The target is a response regulator from Comamonadaceae.

Target sequence: SGERPYRILVVEDSFLVVTLLEEIFEGLGWLFVGPATRVVDALDLARTGDFDAALLDVNLNGEMSWEVARVLAERGVPFVFSTGYNMKTVLPADLSGTAVISKPFRISDVADKIRETIAIRRAGK

Starting binder sequence: NRRYRRLYLLLAGGGEDGEEEEDERELRRILRRFIRGLRRAGELDPLTTDEVIRRFRRFLEEEAQ

Here is the predicted structure of the unmutated complex.
């Protein structure tokens, strides 16, 4: 598109995954917001931050990111859940329609999922 | 190389003393360069995160020699 680069909030506690995502976004010309590695920090950014979408790890070292997702949903910010390897995640009922990508994920797939989620939100349906 | 050996062990989870933020920063810098190299070679996009980390682990092991 001819619009400004996407700004993506990343909520993730693995420094290896964070570093990889930073490089993926740099290659796309997207801006990396965060990382937020704990739910309390993620909530601060989710309440007040300026970004186009978020990528949320479901399990931040034992803390579930549900509350962060609810804040983003209230603000109308699209987001994608990232889930642990080979695990089926049961989402709370109020979040059941959320896009999900499972770990390990292909580098190309994460960007595509974020774009898709933004496009769906912008279509308003 | 003793520095690379230390970093290789940190990646494998071998640190005992609540390991140094400095070592993690250095590991991240080296990983960034490694990932950028894969991207320039056109090799990054089809890999999974696990495959990138596995290649990175092997790279550190070789450099530790």
């Amino acid at each position: 598109s001819g619009e400004r680069p996407y700004r993506i909030l990343v909520v993730e506690d693995s420094f290896l995954v964070v570093t990889l995502l930073e490089e993926i976004f740099e290659g796309l010309g997207w801006l990396f917001v965060g990382p937020a590695t704990r739910v309390v920090d993620a909530l601060d950014l989710a309440r007040t931050g300026d970004f186009d979408a978020a990528l949320l790890d479901v399990n931040l070292n034992g803390e579930m990111s549900w509350e962060v997702a609810r804040v983003l949903a209230e603000r109308g910010v699209p987001f994608v859940f990232s889930t642990g390897y080979n695990m089926k995640t049961v989402l709370p009922a109020d979040l059941s329609g959320t896009a999900v990508i499972s770990k390990p994920f292909r580098i190309s797939d994460v960007a595509d999922k974020i774009r898709e989620t933004i496009a769906i939100r912008r279509a308003g349906k | 190389n003793r520095r690379y050996r230390r970093l290789y062990l940190l990646l494998a989870g071998g640190g005992e003393d609540g390991e140094e933020e400095e070592d993690e920063r250095e590991l991240r810098r080296i990983l960034r360069r490694f990932i950028r190299g894969l991207r320039r070679a056109g090799e990054l996009d089809p890999l999974t995160t696990d495959e990138v980390i596995r290649r990175f682990r092997r790279f550190l092991e070789e450099e530790a020699q």

All structures and binding effects here are computed predictions that would need experiments to confirm them.

Real talk: is the binder mutation T48V bad news for binding?

Result: Yes, predicted binding suffers. In the binder's loop, T48 rests against target F105. Valine also touches target P104 and R106, and binder T49 gains a hydrogen bond to the F105 backbone. These added contacts do not explain the decline. The starting design remains the baseline.

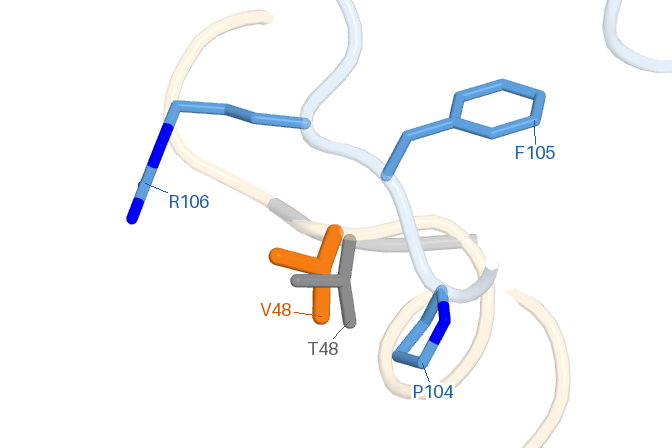
T48V is shown with target P104, F105 and R106, with the old side chain gray, the new one orange and target residues blue. Each close-up shows one of several predicted models, with close polar atoms joined by dashes; the text counts only contacts that most of the models share.

What is your best estimate: does G37A strengthen, weaken or preserve binding?

Result: It roughly preserves it, by this estimate. Neither glycine nor alanine at this position in binder helix 2 makes steady contact with the target, which may be why the extra methyl group matters little. The mutation is not kept.

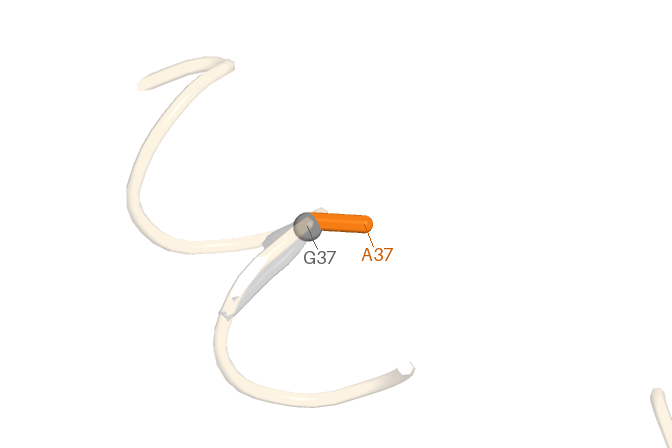
G37A is shown, with no target residue near enough to draw.

Are L47D and T49W together likely to harm binding?

Result: Yes, the predicted harm is large. Binder loop residue L47 forms a backbone hydrogen bond with target I107, whereas aspartate only grazes that residue. In helix 3, tryptophan keeps T49's backbone bond to target F105 and spreads over target L16, V17 and L20. A charge beside nonpolar I107 or a bulky ring might unsettle the loop, but this candidate cannot separate the two. Both are dropped.

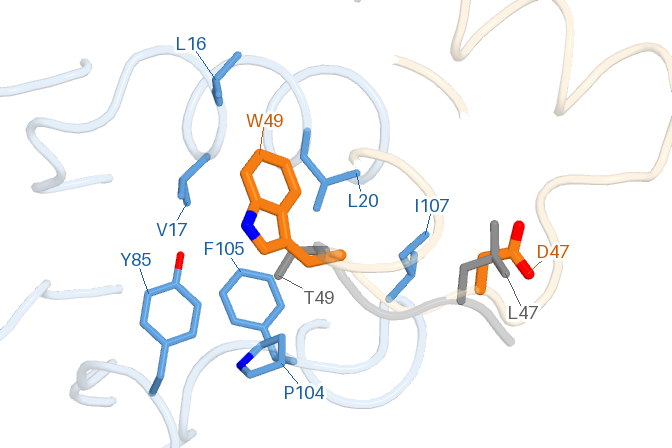
L47D and T49W appear with target residues including L16, L20, F105 and I107.

Is pairing R32K with L47M bad news for binding?

Result: No, the prediction is neutral. In binder helix 2, R32 forms salt bridges with target E22 and E23. Lysine keeps the E22 bridge and lies against target T19 and E23, while binder M47 retains the backbone bond to target I107. Preserving the positive charge and the backbone pairing seems to be enough. The baseline stays.

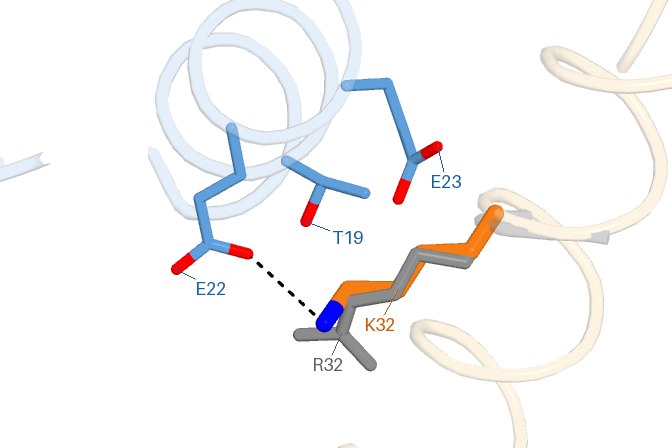
R32K is shown beside target T19, E22 and E23.

Would you expect I35Y with L44M to strengthen, weaken or preserve binding?

Result: The pair weakens it, by this estimate. Binder I35, in helix 2, sits against target T19, L20 and E23, and tyrosine loses the T19 contact. In the binder loop, methionine touches target I107 just as L44 does. The larger, more polar tyrosine may fit poorly against the target helix, though either mutation could be responsible. Neither is kept.

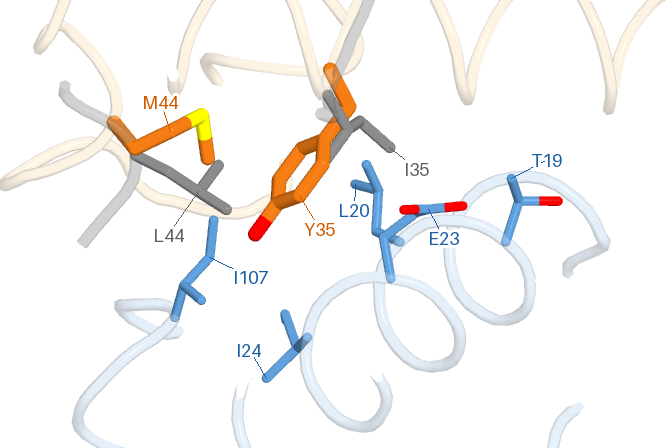
I35Y and L44M appear with target T19, L20, E23, I24 and I107.

Is combining L44F and I53F likely to be harmful to binding?

Result: No, it is predicted to be beneficial. Binder F44 keeps leucine's contact with target I107 and also reaches I24. In binder helix 3, I53 touches only target L16, while F53 covers V17 and L20 too. The larger rings plausibly cover this hydrophobic surface more fully, although this candidate alone cannot say which matters. It becomes the baseline.

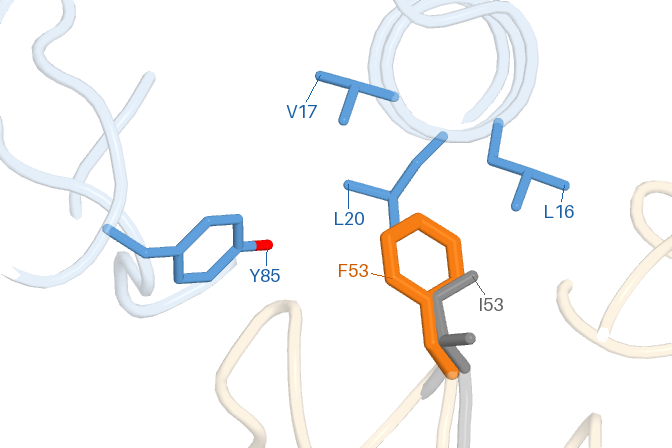
I53F is shown with target L16, V17, L20 and Y85.

Frankly, is L31A bad news for binding?

Result: Yes, predicted binding suffers badly. From binder helix 2, L31 nestles against target L16 and T19, which alanine scarcely reaches. The backbone bond between binder D45 and target S108 also disappears, as does binder V52's contact with target I107. Shortening the side chain probably leaves a gap between the helices. L31 stays.

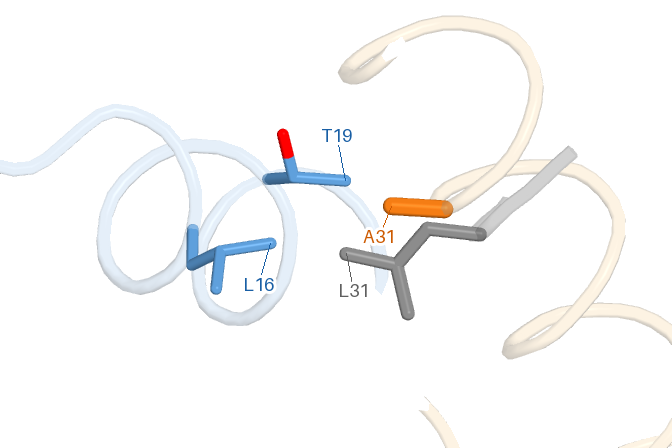
L31A appears next to target L16 and T19.

By your best estimate, does R28M strengthen, weaken or preserve binding?

Result: It preserves it, as far as the prediction can tell. R28, in binder helix 2, touches target F15 and T19, and methionine retains only F15. A long side chain against that ring seems sufficient, with or without a charge. The baseline is unchanged.

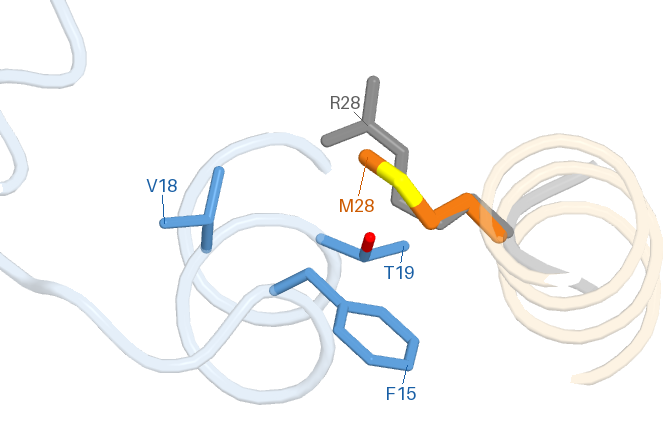
R28M is shown with target F15, V18 and T19.

Is the reversal F53I likely to harm binding?

Result: No, it is predicted to be about neutral. Isoleucine gives up the ring's contact with target V17 but still meets L16 and L20. This candidate differs from the start only by L44F, which suggests that F44 supplies most of the earlier gain. The baseline keeps both phenylalanines.

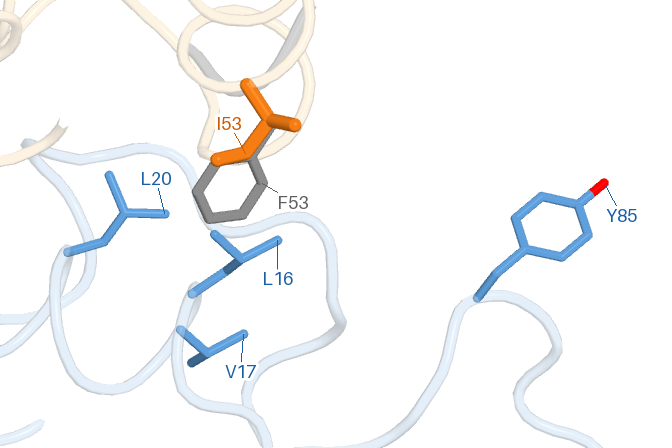
F53I appears with target L16, V17, L20 and Y85.

Does D50G spell bad news for binding?

Result: No, predicted binding is about the same. In binder helix 3, D50 hydrogen-bonds to target Y85 and leans on both Y85 and P104. Glycine only brushes P104. The hydrogen bond may be worth little because water can satisfy the same groups. D50 remains in the baseline.

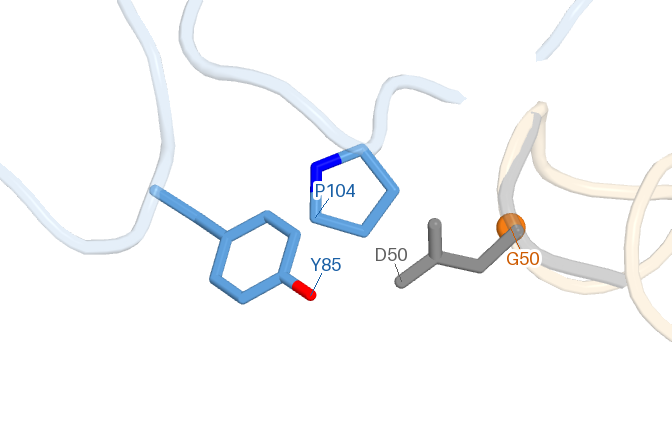
D50G is shown near target Y85 and P104.

Could you estimate whether T49S strengthens, weakens or preserves binding?

Result: It strengthens it, by this estimate. At the start of binder helix 3, serine keeps threonine's backbone and side-chain hydrogen bonds to the backbone of target F105. Lacking the methyl group, it no longer touches target L20, and binder D45 loses its backbone bond to target S108. Those losses do not explain a gain, though a smaller residue might let the backbones settle together more comfortably. T49S joins the baseline.

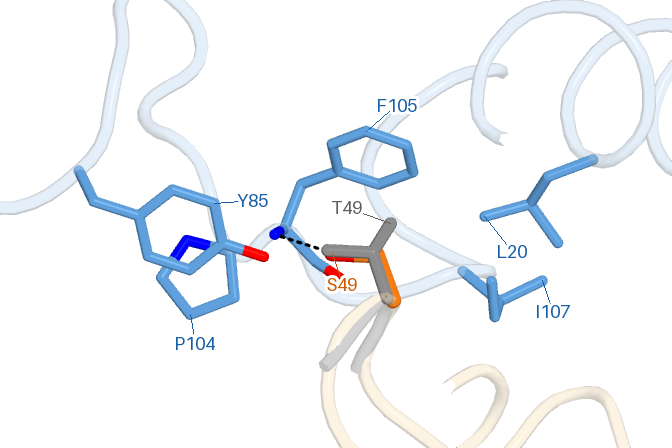
T49S appears with target L20, Y85, P104, F105 and I107.

Is D50A likely to be harmful to binding?

Result: No, the expected effect is neutral. Alanine keeps aspartate's contact with target P104 and loses its hold on Y85. As with glycine, the Y85 hydrogen bond appears dispensable. The mutation is not carried forward.

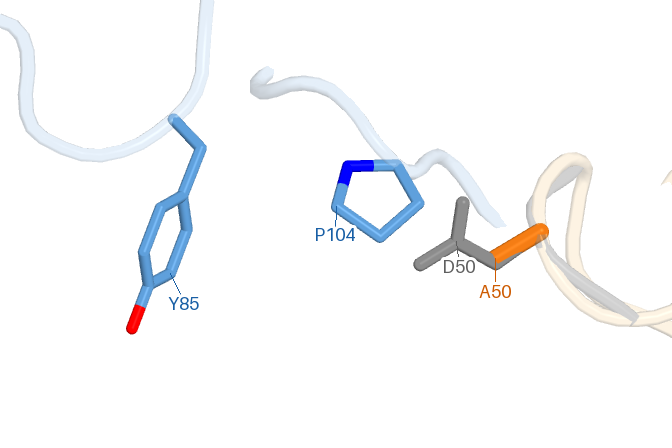
D50A is shown beside target Y85 and P104.

Real talk: is L31V bad news for binding?

Result: Yes, predicted binding falls. Valine still touches target T19 but loses leucine's contact with L16. Nearby, binder R28 loses its contact with target F15 and its hydrogen bond to T19. Together with the alanine result, this suggests that position 31 needs reach as well as hydrophobicity. The baseline keeps leucine.

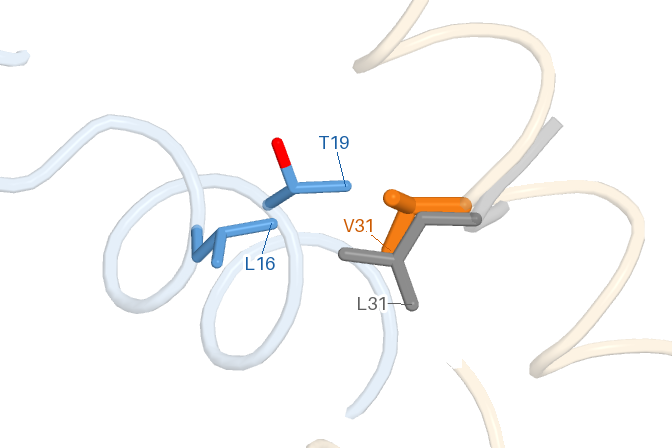
L31V appears with target L16 and T19.

What would you estimate for R32H plus I35K: stronger, weaker or preserved binding?

Result: Far weaker, by this estimate. In the baseline, binder R32 pairs with target E22 and E23, while binder I35 lies against target L20 and E23. The candidate cannot be placed reliably on the target, so its contacts are unknown. Mostly uncharged histidine could forfeit the salt bridges, and lysine could put a charge against L20, but their effects are not isolated. Both are discarded.

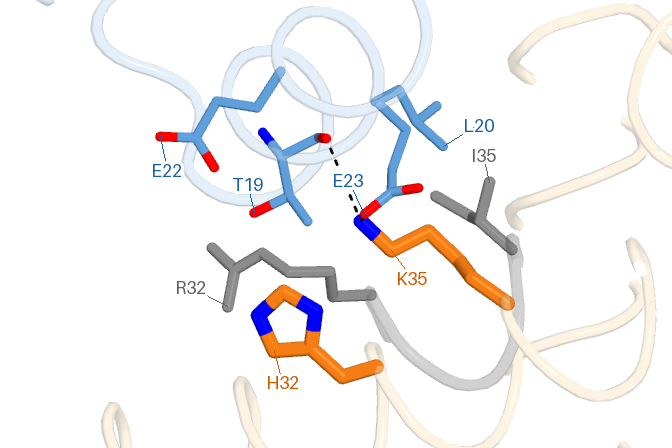
R32H and I35K are shown with target T19, L20, E22 and E23.

Are L31V and R39L together likely to harm binding?

Result: Yes, they are predicted to be very harmful. R39, in binder helix 2, hydrogen-bonds to the backbone of target E23. Leucine's side chain cannot do that and finds no lasting contact. Binder V31 touches both target L16 and T19 this time, but binder E24 and V52 lose contact with target F15 and I107, respectively. Since L31V alone costs less on the same baseline, R39L probably adds to the damage. Neither is kept.

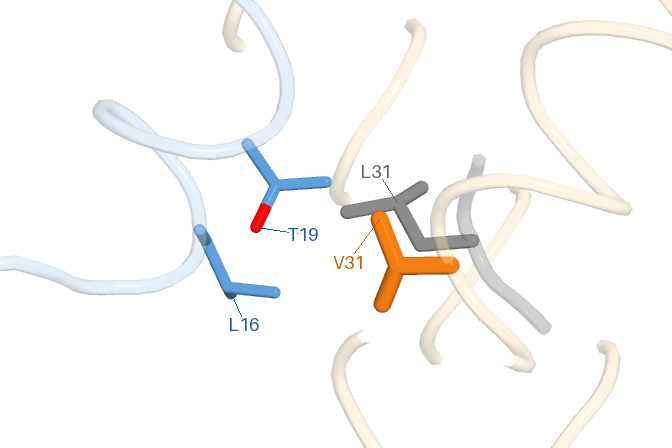
L31V is shown against target L16 and T19.

Is L27F with F53H bad news for binding?

Result: Yes, modelled binding suffers. In binder helix 2, F27 adds target L16 to leucine's contact with F15, while binder L31 loses L16. Binder H53 keeps target L16 and L20 but gives up V17. The new ring at 27 may compete with L31, or histidine may be too polar for this patch, and the pair leaves both possibilities open. The baseline stays.

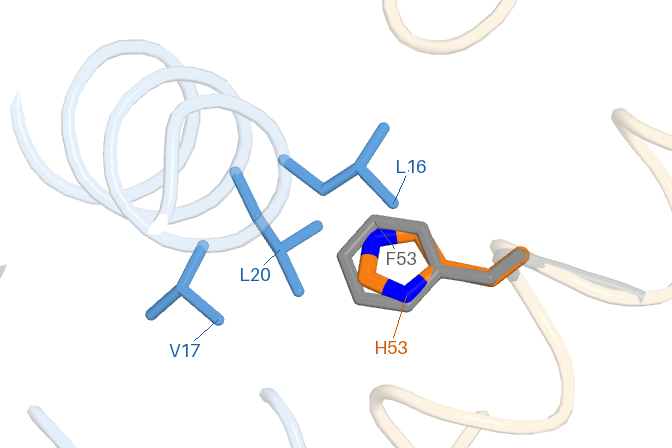
F53H appears with target L16, V17 and L20.

The best design overall carries L44F, T49S and I53F, and is predicted to bind far better than the starting design.

Final binder sequence: NRRYRRLYLLLAGGGEDGEEEEDERELRRILRRFIRGLRRAGEFDPLTSDEVFRRFRRFLEEEAQ

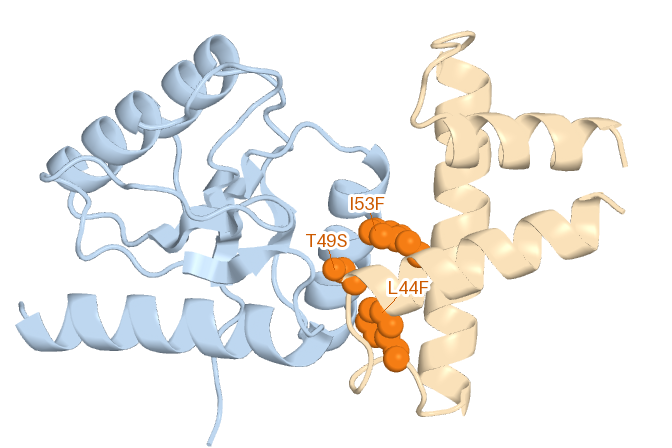
The whole final complex is shown with the target pale blue, the binder pale orange and side chains that differ from the start as orange spheres.

The predictions favor a binder that covers the target's hydrophobic surface at L16, L20, I24 and I107 with nonpolar side chains of suitable size. Binder position 31 does best with leucine, and both shorter replacements fare worse. Phenylalanine suits position 44, position 53 accepts phenylalanine or isoleucine, and isoleucine is the safer choice at 35, although its replacements appear only in paired mutations.

Around that surface, the predictions favor backbone hydrogen bonds from binder positions 47 and 49 to target I107 and F105, with a small serine at 49 adding its hydroxyl. Facing target E22 and E23, they favor arginine or lysine at binder position 32 and arginine at 39. Binder positions 28, 37 and 50 tolerate the replacements tried.

They argue against shortening binder L31 or putting valine at 48. With less certainty, because the evidence comes from pairs, they also discourage bulk at 49, charge at 35 or 47, and combining phenylalanine at 27 with histidine at 53. Extra contacts alone do not reliably improve predicted binding to this target.